Engineer: The target is the HTH La-type RNA-binding domain of rat La-related protein 7: RSRVKQVLADIAKQVDFWFGDANLHKDRFLREQIEKSRDGYVDISLLVSFNKMKKLTTDGKLIARALKSSSVVELDLEGTRIRRKKPLGERPKDE

The starting design is a 63-residue minibinder: MNKEKLSKKEAREIAKLLSDDQKKYIYQYLGYDEDVAIEEALLDMFKQIGEYFWSNIDEVLNQ

Where does it sit?

Analyst: On a mostly helical surface, where the target's aromatic F17, W18, F29 and F50 lie among polar Q14, N23 and N51 and charged K26, D27, R28 and E32. The binder faces it with helices 2, 3 and 4. All structures and binding effects here are model predictions, so experiments could show something different.

Engineer: Each mutation is in the binder and is compared with the parent sequence, the best design so far. True or false: E59A changes predicted binding very little.

Analyst: False; predicted binding deteriorates, and the parent sequence stays. E59, in helix 4, rests against the target's K26. Alanine removes the charge and most of the side chain, but the variant has no dependable pose to show which loss matters.

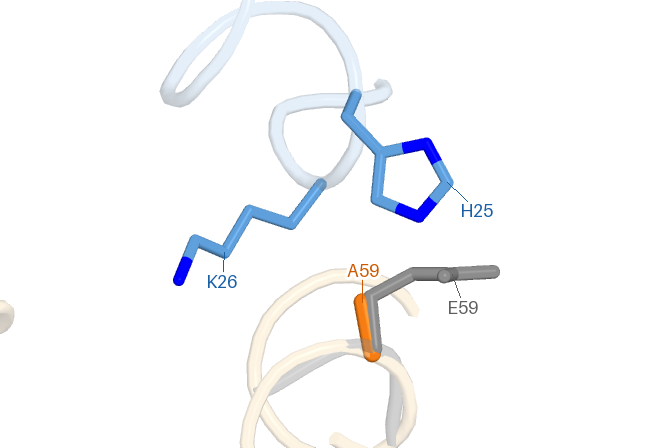
E59A overlaid on the parent's pose near target H25 and K26, with the old side chain gray, the new one orange and target residues blue. Only one of the repeated predictions is pictured each time, with dashes for its possible hydrogen bonds; the discussion ignores those that don't recur across predictions.

Engineer: Would you keep Q28L or drop it?

Analyst: Drop it; binding is predicted to suffer. Q28, in helix 2, lies against target F17 and makes a backbone hydrogen bond with target Q14. The leucine design cannot be placed reliably, so I can only infer that a polar side chain suits this spot better.

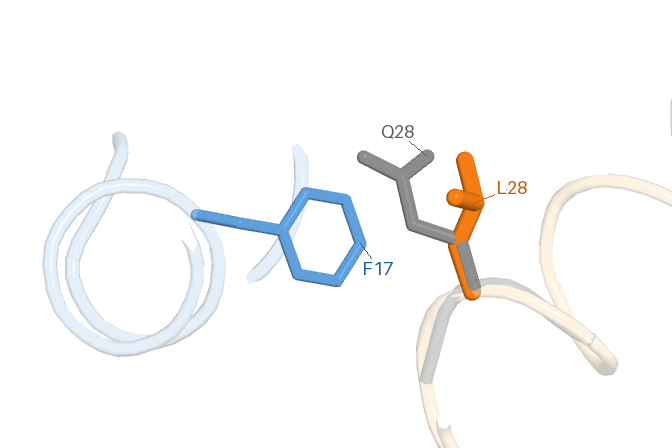
Q28L overlaid on the parent's pose, beside target F17.

Engineer: What's the verdict on L30M with Y32V?

Analyst: Favourable: predicted binding improves, and this becomes the parent sequence. Position 30, in helix 2, only grazes target K52 before and after. In the following loop, Y32 brushes target N51 and K55, whereas valine has no lasting contact. Between them, binder G31 gains a backbone hydrogen bond with target K52. The loop may settle better, but neither mutation can be credited alone.

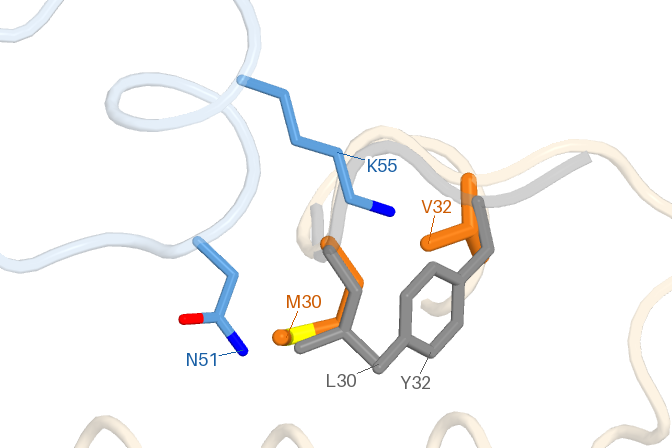
L30M and Y32V, with target N51 and K55.

Engineer: True or false: Y29M with S55Q leaves predicted binding about the same.

Analyst: False; predicted binding falls sharply. Y29, in helix 2, nestles against target F17, W18, N23 and D27, with a hydrogen bond to D27 and a backbone one with W18. S55, in helix 4, touches target R28. The variant's placement is uncertain. Losing the tyrosine is a plausible cause, though S55Q may contribute.

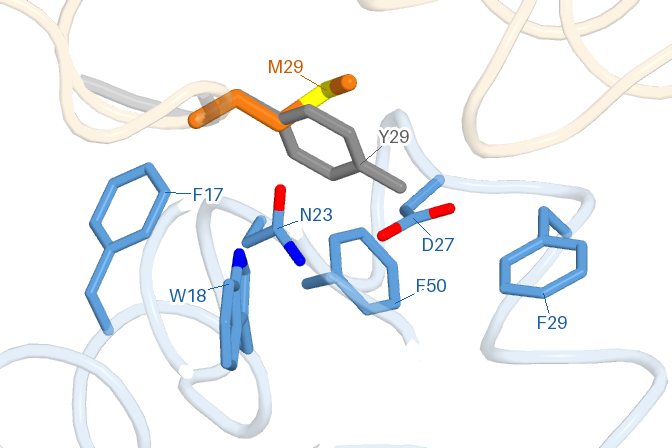
Y29M overlaid on the parent's pose, among target F17, W18, N23 and D27.

Engineer: Keep or drop Y29M with E59D?

Analyst: Drop it; modelled binding is far weaker, and no clear pose emerges. Methionine lacks the ring and hydroxyl that tyrosine presents to the target, while aspartate keeps the charge beside target K26 but shortens the reach. Their effects cannot be separated here.

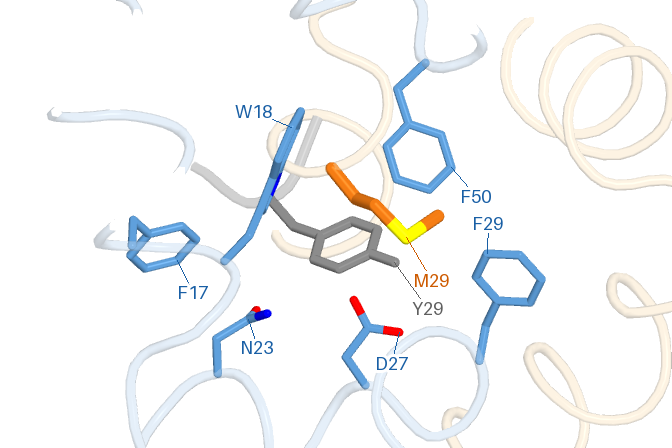
Y29M among target F17, W18, N23, D27, F29 and F50.

Engineer: What's the verdict on Y25Q?

Analyst: Unfavourable, with weaker predicted binding. Y25, in helix 2, lies against target F17 and K26 and hydrogen-bonds to target N23. Glutamine's contacts are unresolved. It can form hydrogen bonds too, so the missing flat ring may be what counts.

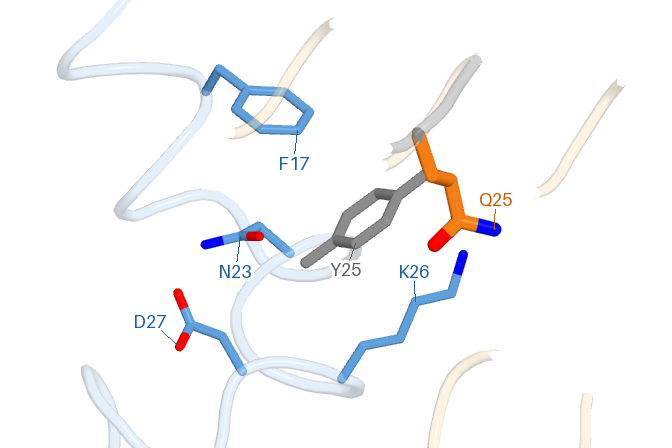
Y25Q overlaid on the parent's pose, near target F17, N23, K26 and D27.

Engineer: True or false: Y29I makes little difference to predicted binding.

Analyst: False; binding is predicted to deteriorate greatly, with no trustworthy pose. This mutation isolates binder position 29. A short, branched aliphatic side chain probably cannot cover target F17 and W18 as tyrosine does, and it has no polar group to offer target D27.

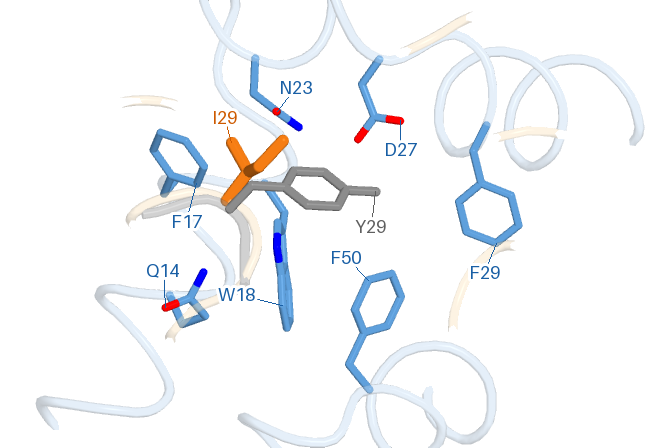
Y29I overlaid on the parent's pose, among target F17, W18, N23 and D27.

Engineer: Would you keep the Y25H design or drop it?

Analyst: Keep it; predicted binding improves, so Y25H joins the parent sequence. Histidine retains the contacts with target F17 and K26 and the hydrogen bond to target N23, and now also fits against N23. A smaller polar ring seems to suit this space. Elsewhere, binder E59 gains a salt bridge with target R31, while binder Y29 loses its hydrogen bond to target D27.

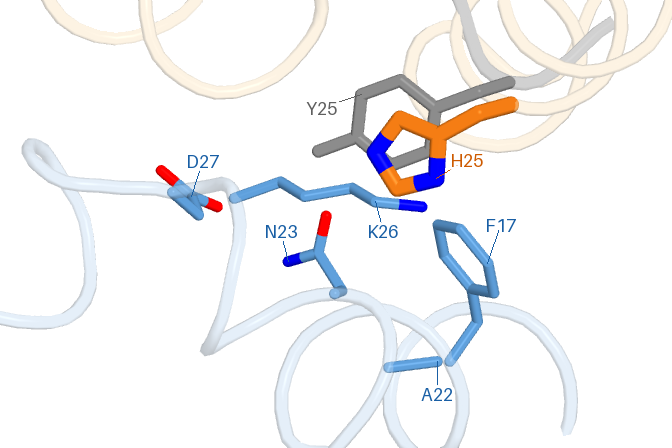
Y25H with target F17, A22, N23, K26 and D27.

Engineer: What's the verdict on Y29F with E59G?

Analyst: Unfavourable, with much weaker predicted binding and no settled pose. Phenylalanine keeps the ring that meets target F17 and W18 but lacks the hydroxyl. In this parent, E59 touches target K26 and forms salt bridges with target R28 and R31; glycine removes that side chain and tends to loosen helices. Either mutation, or both, could be responsible.

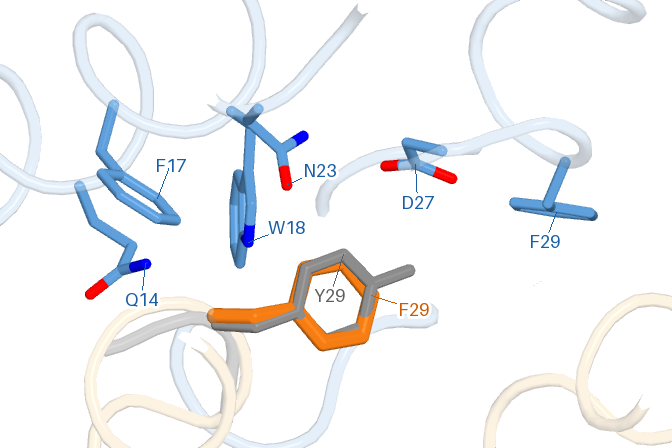
Y29F overlaid on the parent's pose, among target F17, W18, N23 and D27.

Engineer: True or false: M30H hardly shifts predicted binding.

Analyst: False; computed binding drops steeply. In the current parent, M30 leans on target N51. The histidine design has no reliable placement, but a rigid polar ring may fit poorly where flexible, nonpolar methionine is accommodated.

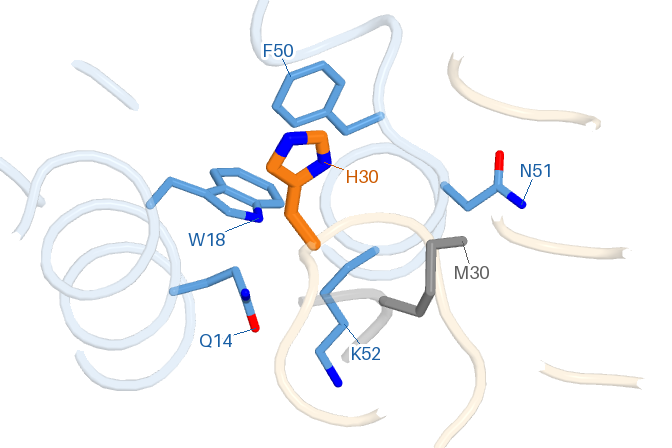
M30H overlaid on the parent's pose, near target W18, F50, N51 and K52.

Engineer: Keep or drop Y29M with N56K?

Analyst: Drop it; binding is expected to suffer badly. N56, in helix 4, sits against target D27 and hydrogen-bonds to it and to the backbone of target R28 and F29. This design replaces both that amide and the ring beside target F17 and W18. Its pose is unresolved, and the cost cannot be divided between the mutations.

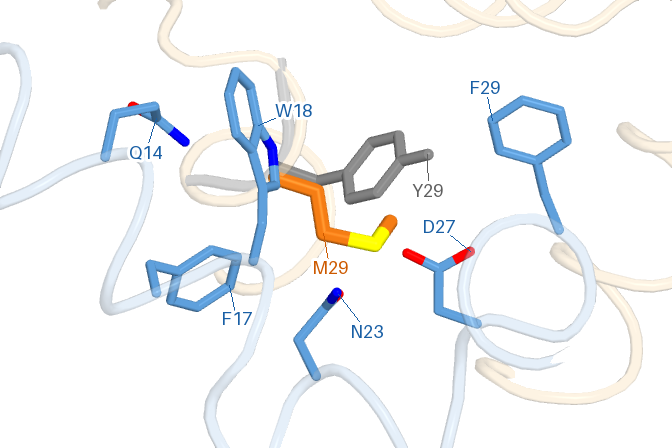
Y29M overlaid on the parent's pose, near target Q14, F17, W18, N23 and D27.

Engineer: What's the verdict on E59A in the present parent sequence?

Analyst: Favourable: predicted binding improves greatly, and E59A is carried forward. Alanine still touches target K26 but gives up the salt bridges with target R28 and R31, so the contacts don't explain the gain. Alanine favours helices, and exposed salt bridges often contribute little. Yet the same mutation weakens predicted binding in the starting design, so its effect apparently depends on the changes at binder positions 25, 30 or 32.

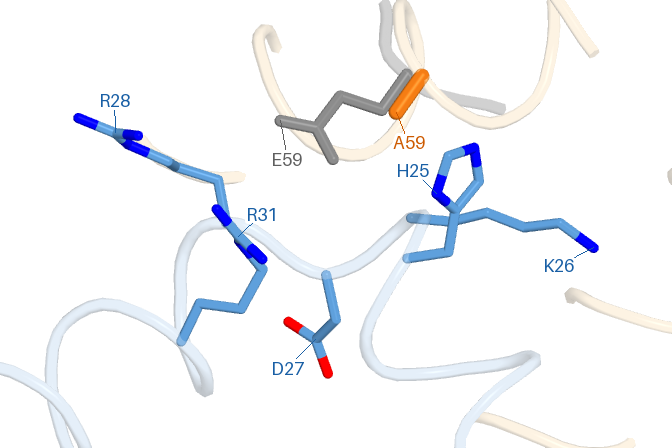
E59A with target H25, K26, D27, R28 and R31.

Engineer: True or false: Q48L changes predicted binding very little.

Analyst: False; predicted binding is far poorer. Q48, in helix 3, lies against target F50 and hydrogen-bonds to the backbone of target N51. Leucine's side chain cannot make that bond, which may explain the result, although where the variant sits is unclear.

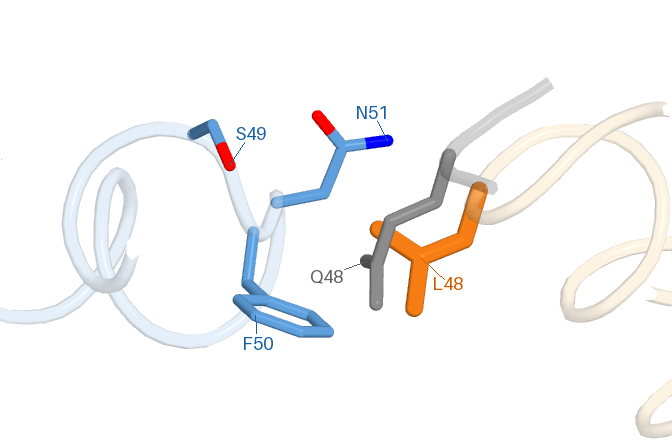
Q48L beside target S49, F50 and N51.

Engineer: Would you keep N56Y or drop it?

Analyst: Drop it; modelled binding suffers. Tyrosine reaches target K26 and D27 and hydrogen-bonds to target N23, but forfeits asparagine's bonds to D27 and the target backbone at R28 and F29. Binder H25 shifts its packing from target N23 to A22, and binder S55 loses target R28. The new contacts apparently don't repay the old ones.

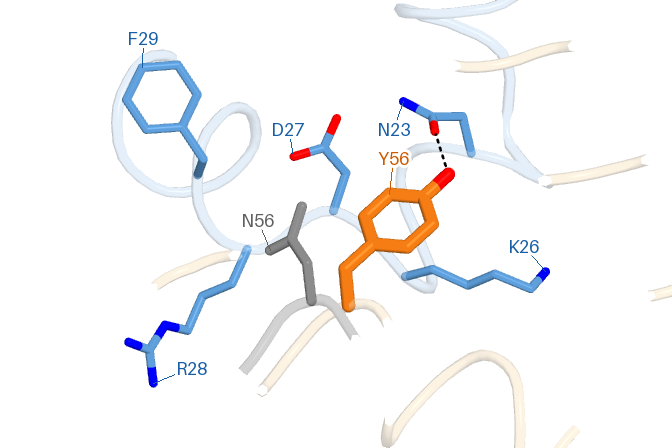
N56Y with target N23, K26, D27, R28 and F29.

Engineer: And the verdict on N56V?

Analyst: Unfavourable, with weaker predicted binding. Valine only skims target K26, D27 and R28, and binder M30 loses its contact with target N51. Valine is close to asparagine in size, which suggests that the amide's hydrogen bonds matter more than filling the space.

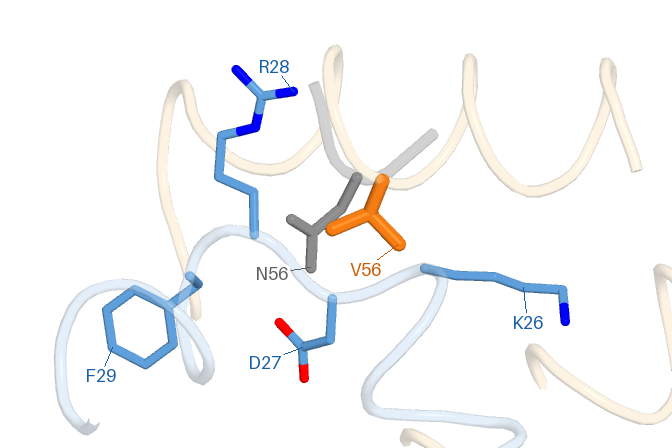
N56V with target K26, D27, R28 and F29.

Engineer: True or false: I49Y leaves predicted binding much as it is.

Analyst: False; predicted binding deteriorates severely. I49, in helix 3, rests on target F29. Tyrosine keeps that contact and adds target F50, but binder M30 loses target N51, binder Y52 loses target R28, and binder Q63 loses its hydrogen bond to target K26. The larger ring may nudge the rest of the interface out of position.

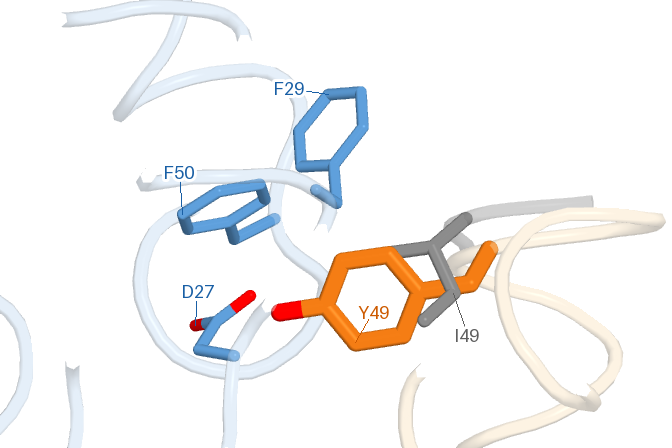
I49Y beside target D27, F29 and F50.

Engineer: Keep or drop Q48E?

Analyst: Drop it; computed binding is much weaker, with no convincing pose. Glutamate has nearly glutamine's shape, but it brings a charge beside target F50 and cannot donate a hydrogen bond to the backbone of target N51. Together with Q48L, that suggests a need for a hydrogen-bond donor here.

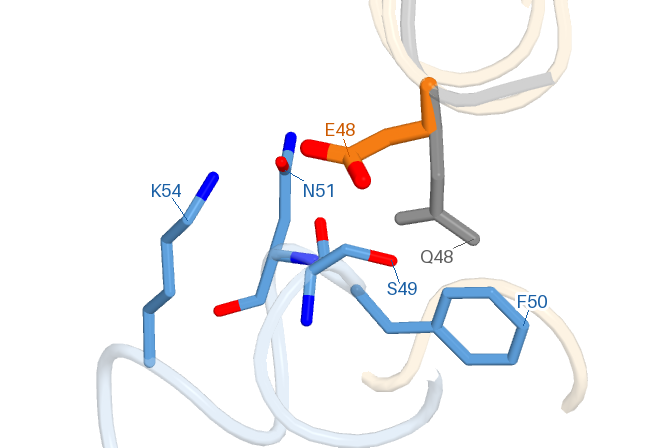
Q48E overlaid on the parent's pose, near target S49, F50, N51 and K54.

Engineer: What's the verdict on N56R?

Analyst: Unfavourable, with far weaker predicted binding. Arginine could in principle pair with target D27, but the design finds no well-defined placement. As with tyrosine and valine, its shape probably cannot reproduce asparagine's short-range bonds to both D27 and the neighbouring target backbone.

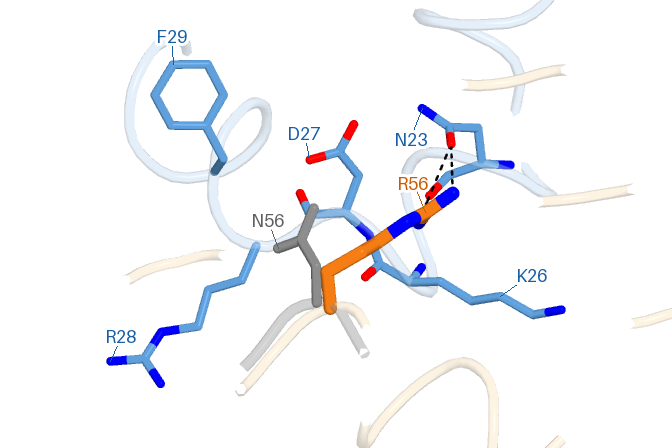
N56R with target N23, K26, D27, R28 and F29.

Engineer: True or false: binder H25V has little effect on predicted binding.

Analyst: False; predicted binding falls a long way, and the pose is uncertain. Valine has neither a ring to lay against target F17 and K26 nor a polar group for target N23. Histidine and tyrosine offer both and glutamine only the latter, so the combination seems to matter.

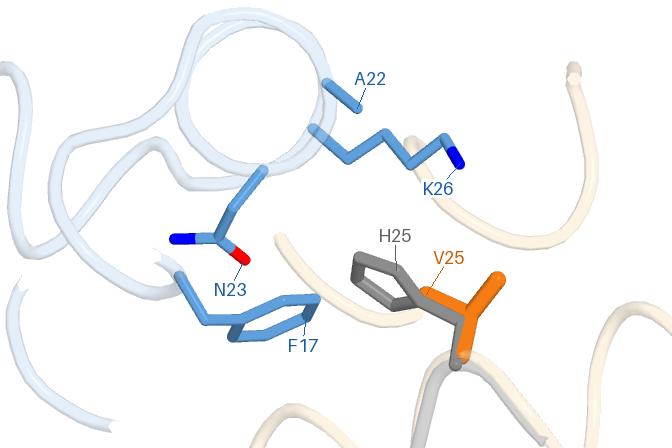
H25V overlaid on the parent's pose, near target F17, A22, N23 and K26.

Engineer: Which design is best overall?

Analyst: The one carrying Y25H, L30M, Y32V and E59A, which is predicted to bind far better than the start: MNKEKLSKKEAREIAKLLSDDQKKHIYQYMGVDEDVAIEEALLDMFKQIGEYFWSNIDAVLNQ

Its interface is modelled with confidence, and the hydrogen bond from binder Y29 to target D27 is present again.

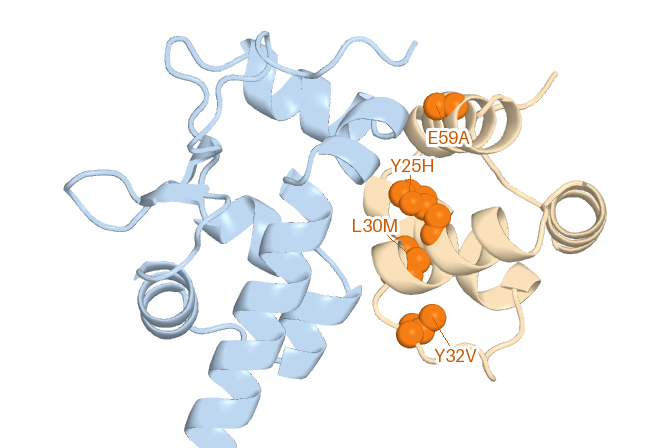
The whole final complex, with the target pale blue, the binder pale orange and side chains that differ from the start as orange spheres.

Engineer: So what does this target want from a binder?

Analyst: On helix 2, the predictions favour polar rings: histidine at 25 against target F17, N23 and K26, and tyrosine at 29 across target F17, W18 and D27. They prefer glutamine to leucine at 28, and favour methionine at 30 together with valine at 32.

On helix 3, they favour glutamine at 48 to bond with the backbone of target N51, and compact, hydrophobic isoleucine at 49 against target F29. On helix 4, they favour asparagine at 56 for target D27 and the adjoining backbone, and alanine at 59 once the other retained mutations are present. Binder Y52, against target R28, F29 and E32, and binder V60 and Q63, against target K26, also form part of the interface, though no mutation tests them.

The predictions argue against removing the rings at 25 or 29, placing histidine at 30 or tyrosine at 49, and trading the amides at 48 and 56 for hydrophobic, bulky or charged side chains.